How does a binder grip a surface where oily side chains lie among charged and polar ones? It has to cover the nonpolar patches without stranding a charge or a hydrogen-bonding group. Here the target is a DUF370 domain-containing protein from Natranaerobius, possibly a single domain of it, and the binder is a nanobody. All structures and binding effects are computed, and none is measured.

Target: MFVHIGDNIVLPIKEIVGIFDISVLEDKATRDFLKISEEEGFVKNNKYDNRERSFVLTGQNIYFSPITSVTLKKRIEKIYNQQDGDLFEQEEEDEIDNT

Starting nanobody: QVQLQESGGGLVQAGGSLRLSCAASGRDFRIVIMGWFRQAPGKEREFVAAVLWLGGRTYNADSVKGRFTISRDNAKNTVSLQMNSLKPEDTAVYYCAALVILPGEDKLKAYWGQGTQVTVSS

Numbering runs sequentially along each chain, not by an antibody scheme. Every swap is in the binder, whose three variable loops are called CDRs. Each variant is built from and compared with the current lead, initially the starting nanobody.

Problem: What happens on changing tyrosine 59 to glutamate and leucine 108 to asparagine?

Solution: Computed binding goes down sharply, and the swaps are dropped. Tyr59 in CDR2 rests against the target's Phe42 and hydrogen-bonds to its Gln60 backbone, while Leu108 in CDR3 covers target Phe20 and Leu57. The variant cannot be placed reliably, plausibly because polar groups suit those oily patches poorly.

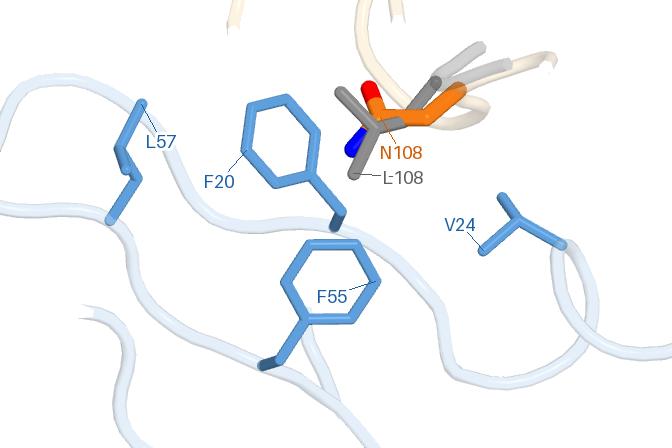
Leucine 108 to asparagine near target Phe20 and Leu57, with the old side chain gray, the new one orange and target residues blue. Only one of the repeated predictions is pictured each time, with dashes for its possible hydrogen bonds; a bond that most other predictions lack is treated as absent in the text.

Problem: What about arginine 57 to histidine, tyrosine 59 to leucine and isoleucine 101 to proline?

Solution: This variant is predicted to bind far more weakly and is set aside. Arg57 only grazes target Gln60, but the other swaps remove Tyr59's ring and the Ile101 side chain that meets target Phe20. Proline also restricts the CDR3 backbone. With no dependable model of the complex, the cause stays open.

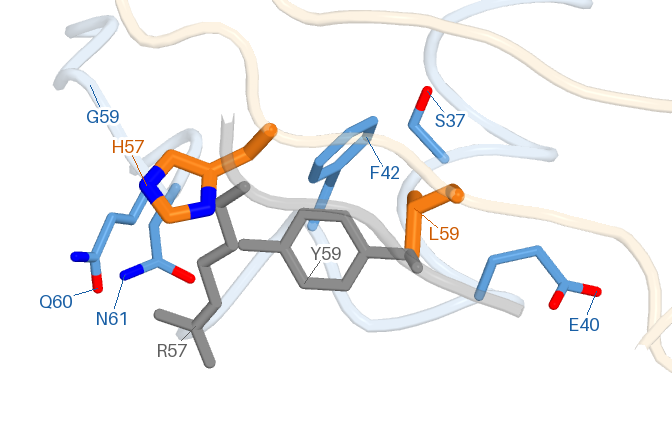
Tyrosine 59 to leucine and arginine 57 to histidine, near target Phe42 and Gln60.

Problem: How does the binder respond to aspartate 28 to asparagine, glycine 55 to threonine and arginine 57 to serine?

Solution: Computed binding goes up, and this variant becomes the current lead. Gly55 has no lasting contact, whereas Thr55 sits against target Gly59 and hydrogen-bonds to its backbone. That may outweigh Leu108 slipping off target Leu57, though no swap is isolated. Position 28 stays uninvolved, and Ser57, like the arginine, just brushes target Gln60.

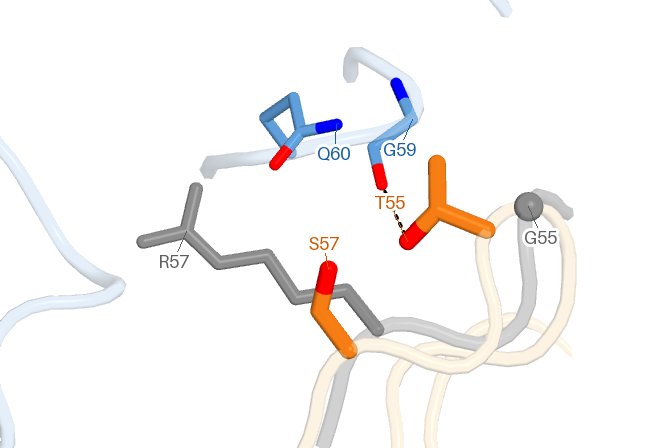
Glycine 55 to threonine and arginine 57 to serine, beside target Gly59 and Gln60.

Problem: What follows from valine 32 to isoleucine, leucine 54 to isoleucine and leucine 102 to arginine?

Solution: Predicted binding weakens, so the lead stands. Binder position 32 still touches target Leu57, position 54 still touches target Val17, and position 102 has no stable partner either way. The contacts do not explain the decline.

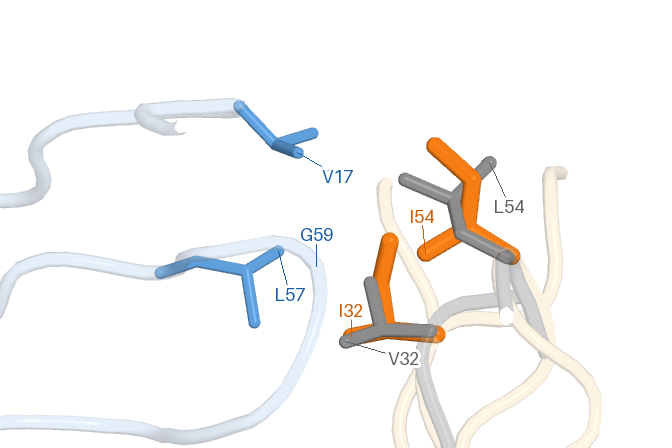
Leucine 54 to isoleucine and valine 32 to isoleucine, near target Val17 and Leu57.

Problem: What is the effect of threonine 55 to isoleucine with leucine 108 to arginine?

Solution: Computed binding drops steeply, and neither swap is kept. Isoleucine lacks the hydroxyl that Thr55 can offer the target's Gly59 backbone, and arginine brings a charge where Leu108 meets target Phe20. Either could be why the variant finds no settled position.

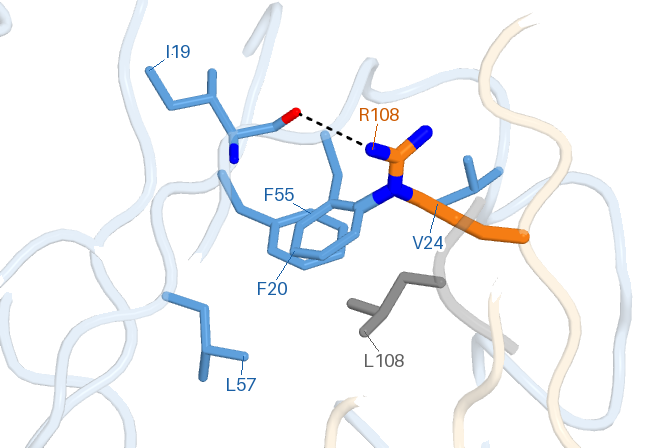
Leucine 108 to arginine, with target Phe20, Phe55 and Leu57.

Problem: How do isoleucine 33 to serine, tyrosine 59 to tryptophan and alanine 110 to glutamate fare?

Solution: Much weaker binding is predicted, leaving the lead unchanged. Ile33 in CDR1 nestles among target Phe33, Phe42 and Ile62. Ala110 in CDR3 lies against target Thr30 and Phe33, its backbone hydrogen-bonded to Thr30. The variant's placement is uncertain, but serine probably leaves a gap, glutamate may bury a charge, and tryptophan alters the fit against target Phe42.

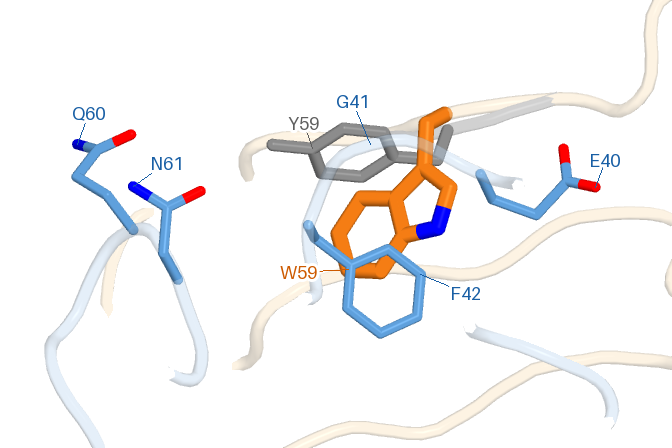
Tyrosine 59 to tryptophan near target Glu40 and Phe42, with the variant overlaid on the earlier design's pose.

Problem: What comes of valine 32 to isoleucine, leucine 108 to valine and alanine 110 to valine?

Solution: Computed binding goes down heavily, and the variant is discarded. No trustworthy arrangement emerges although all the swaps are nonpolar, which suggests that shape matters too. Binder Val108 may fall short of target Phe20, Val110 may crowd target Thr30 and Phe33, and Ile32 adds bulk beside target Leu57.

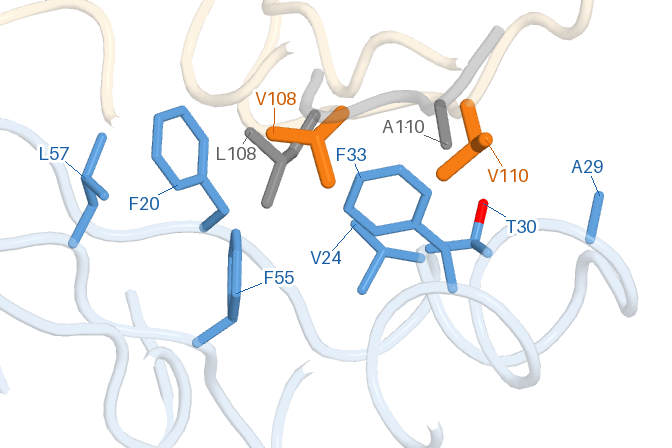
Alanine 110 to valine and leucine 108 to valine, near target Phe20, Thr30 and Phe33.

Problem: Where do isoleucine 101 to tyrosine, lysine 107 to valine and leucine 108 to isoleucine take the design?

Solution: Computed binding is about level, so the current lead remains. Tyr101 and Ile108 both keep hold of target Phe20, Ile108 also reaches target Phe55, and position 107 still only skims Phe20. Meanwhile the binder's Asp106 loses its salt bridge to target Lys73. Gains and losses may cancel.

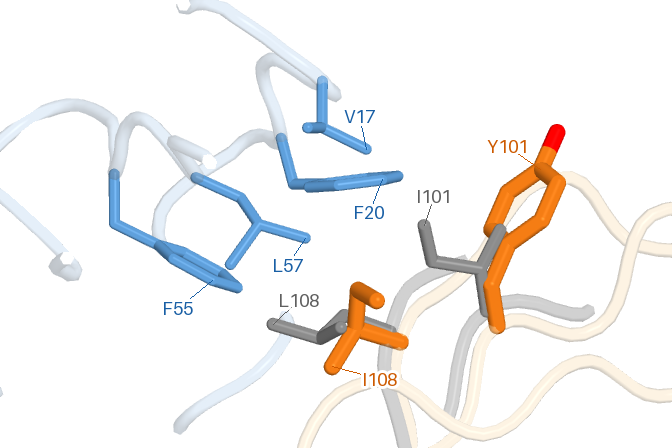
Leucine 108 to isoleucine and isoleucine 101 to tyrosine, around target Phe20 and Phe55.

Problem: What results from leucine 52 to valine and isoleucine 101 to leucine?

Solution: The variant is predicted to bind more weakly and is not retained. Leu52 in CDR2 leans on target Gln60, while the shorter valine meets target Leu57 instead. Leu101 hardly reaches target Phe20, which Ile101 covers. Looser packing at either place could account for the result.

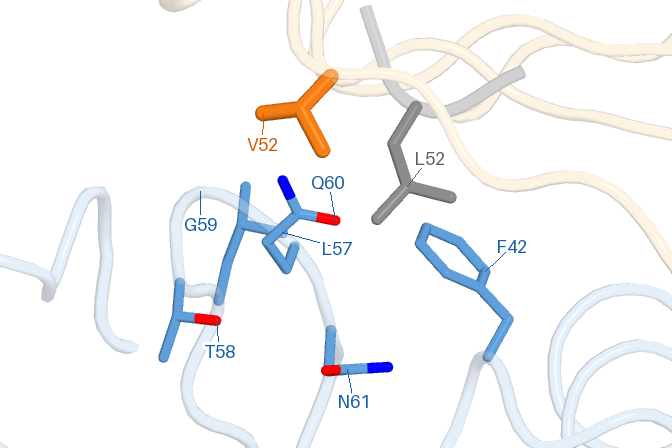
Leucine 52 to valine, near target Leu57 and Gln60.

Problem: What happens with leucine 52 to phenylalanine and proline 103 to leucine?

Solution: Computed binding goes up substantially, making this the current lead. Where Leu52 meets only target Gln60, Phe52 spreads across Phe42, Gly59, Gln60 and Asn61. A broad, flat ring seems to suit this stretch. Binder Leu108 also regains target Leu57. Position 103 makes no persistent contact before or after, but removing proline could reshape CDR3, so the credit belongs to the pair.

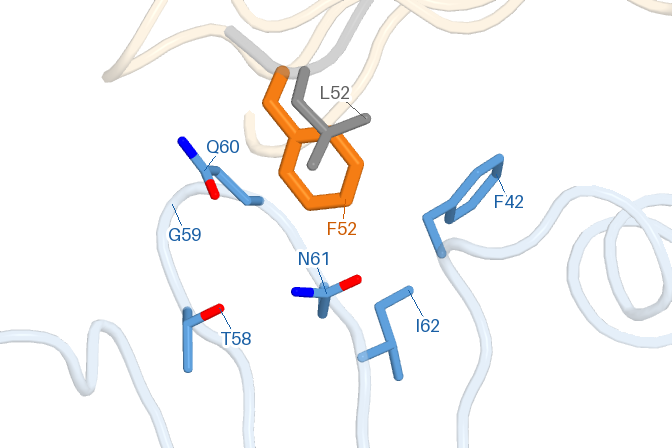
Leucine 52 to phenylalanine, among target Phe42, Gly59, Gln60 and Asn61.

Problem: What do tyrosine 59 to arginine and leucine 99 to phenylalanine do?

Solution: Computed binding goes down, and the lead holds. Phe99 keeps Leu99's contact with target Phe33 and adds Leu34, Phe55 and Ile62, while binder Leu108 trades target Phe20 for Ile22 and Phe55. Arg59 stays on target Phe42 but loses the hydrogen bond to the Gln60 backbone, and binder Ser57 loses the bond it makes to Gln60 in the lead. The extra packing apparently fails to compensate.

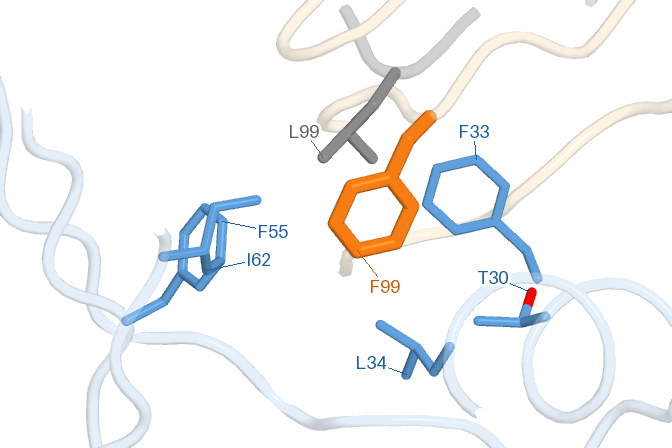
Leucine 99 to phenylalanine, with target Phe33, Leu34, Phe55 and Ile62.

Problem: How does a variant with isoleucine 33 to glutamine, serine 57 to tyrosine and tyrosine 59 to tryptophan compare?

Solution: It is predicted to bind much more weakly and goes no further. Trp59 keeps the tyrosine's contacts and adds target Glu40 and Gly41. However, Tyr57 lies against target Gln60 without serine's hydrogen bond, and Gln33 loses target Ile62. Placing a polar amide between target Phe33 and Phe42 is probably costly.

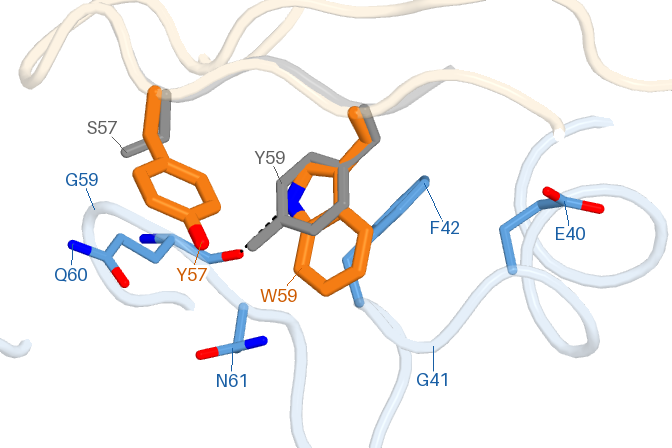
Tyrosine 59 to tryptophan and serine 57 to tyrosine, near target Glu40, Phe42 and Gln60.

Problem: What about isoleucine 33 to tryptophan together with lysine 109 to arginine?

Solution: Computed binding falls a long way, and both swaps are dropped. Trp33 retains target Phe33 but loses Phe42 and Ile62, and Arg109 does not reproduce lysine's salt bridge to target Asp27. The binder's framework residues Phe37, Arg45 and Phe47 also lose contacts with a target helix, as if the large ring wedges the surfaces apart.

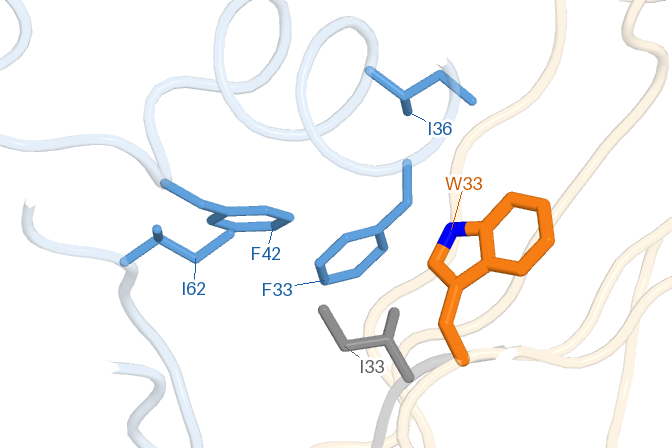
Isoleucine 33 to tryptophan, among target Phe33, Phe42 and Ile62.

Problem: What is the outcome of valine 32 to isoleucine with alanine 110 to lysine?

Solution: Far weaker binding is expected, so the lead is unchanged. The complex can no longer be modelled convincingly. Binder Ile32 preserved its contact with target Leu57 in an earlier variant, so suspicion falls more on Lys110, a long, charged side chain where a methyl group meets target Thr30 and Phe33.

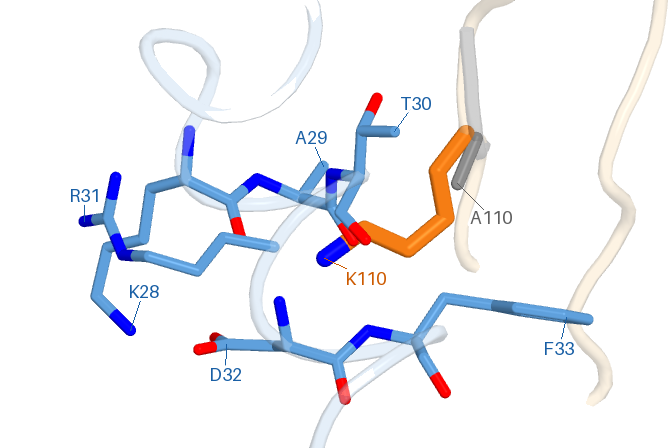
Alanine 110 to lysine near target Thr30 and Phe33, with the variant superposed on the earlier design's pose.

Problem: How do phenylalanine 52 to methionine and aspartate 106 to leucine affect the design?

Solution: Computed binding goes down, and neither is adopted. Met52 reaches the same target residues as Phe52, though a flexible chain may cover them less well. Leu106 gives up the salt bridge to target Lys73 for a glancing touch on Phe20. An earlier variant lost that bridge with little net effect, so it may be only part of the explanation.

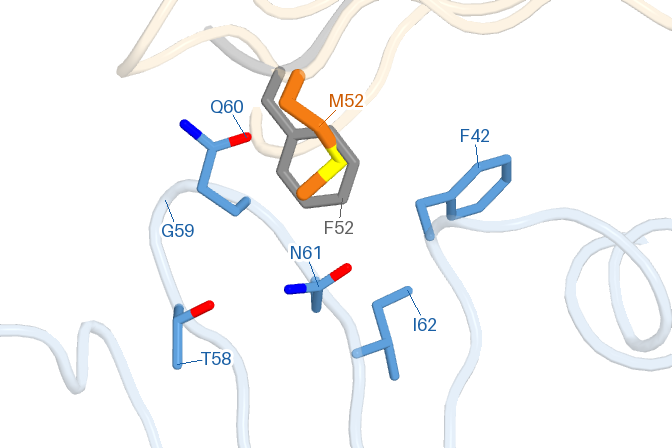
Phenylalanine 52 to methionine, near target Phe42, Gln60 and Asn61.

Problem: What follows from isoleucine 101 to asparagine, lysine 109 to proline and alanine 110 to leucine?

Solution: Predicted binding declines sharply, and the lead stays. Asn101 remains on target Phe20 and gains a hydrogen bond to the Val17 backbone. But Pro109 cannot pair with target Asp27, and Leu110 touches target Ala29 and Phe33 while losing Thr30 and its hydrogen bond. The whole binder shifts, perhaps to accommodate the leucine, and its Ile33 leaves target Phe42 and Ile62.

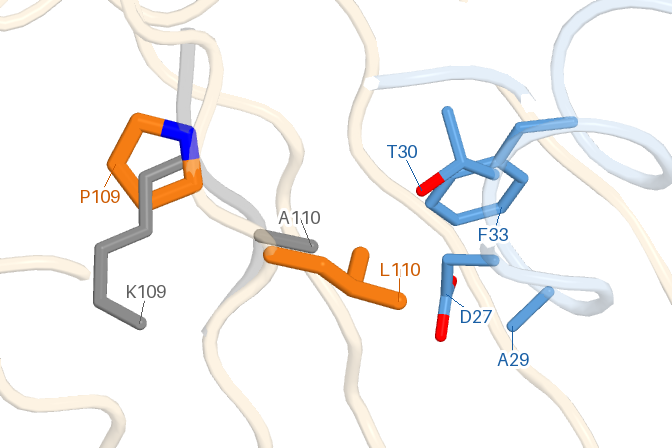
Alanine 110 to leucine and lysine 109 to proline near target Asp27, Thr30 and Phe33, with the old binder overlaid on the new pose.

Problem: What results from phenylalanine 52 to tyrosine, serine 57 to arginine and lysine 109 to proline?

Solution: This variant is predicted to bind more weakly and is not kept. Tyr52 preserves the ring's contacts and adds hydrogen bonds to the backbone of target Thr58 and Asn61. Against that, Arg57 lets go of target Gln60, binder Thr55 loses its bond to target Gly59, and Pro109 forfeits the Asp27 salt bridge. These losses could mask any benefit from the tyrosine.

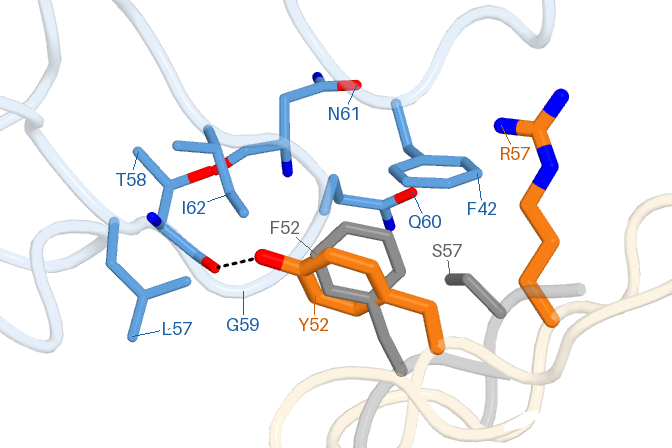
Phenylalanine 52 to tyrosine and serine 57 to arginine, near target Thr58, Gln60 and Asn61.

The best design overall carries aspartate 28 to asparagine, leucine 52 to phenylalanine, glycine 55 to threonine, arginine 57 to serine and proline 103 to leucine. It is predicted to bind far more tightly than the starting nanobody, with a confidently modelled interface.

Best design: QVQLQESGGGLVQAGGSLRLSCAASGRNFRIVIMGWFRQAPGKEREFVAAVFWLTGSTYNADSVKGRFTISRDNAKNTVSLQMNSLKPEDTAVYYCAALVILLGEDKLKAYWGQGTQVTVSS

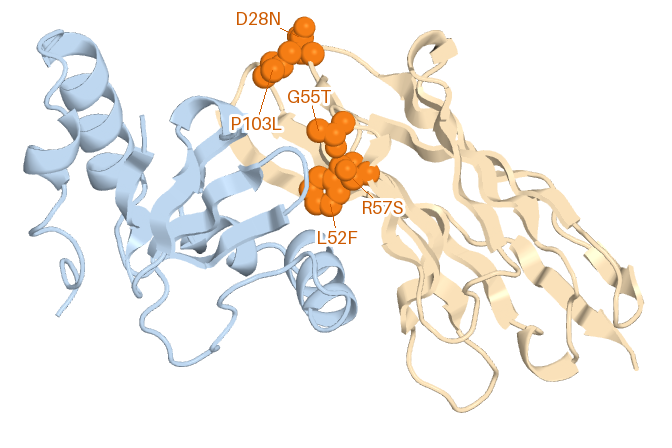
The whole final complex, with the target pale blue, the binder pale orange and side chains that differ from the start as orange spheres.

For this target, the predictions favor a closely fitted nonpolar core. Binder Ile33 fits among target Phe33, Phe42 and Ile62, while Phe37, Ala97, Leu99, Ala110 and Trp112 also surround target Phe33. Over target Phe20, they favor sizeable, largely nonpolar side chains at binder positions 101 and 108.

Along the target's Gly59 to Asn61 stretch, the favored CDR2 combines a flat ring at 52, small hydroxyl side chains at 55 and 57, and tyrosine at 59. Binder Lys109 and Asp106 add complementary charges for target Asp27 and Lys73.

The predictions argue against anything larger than alanine at binder position 110, polar or oversized residues at 33, polar or short ones at 108, and replacing Tyr59, Lys109 or Val32. Since every variant combines swaps, these preferences are inferences. Extra contacts alone do not raise computed binding when existing packing and hydrogen bonds are given up to make them.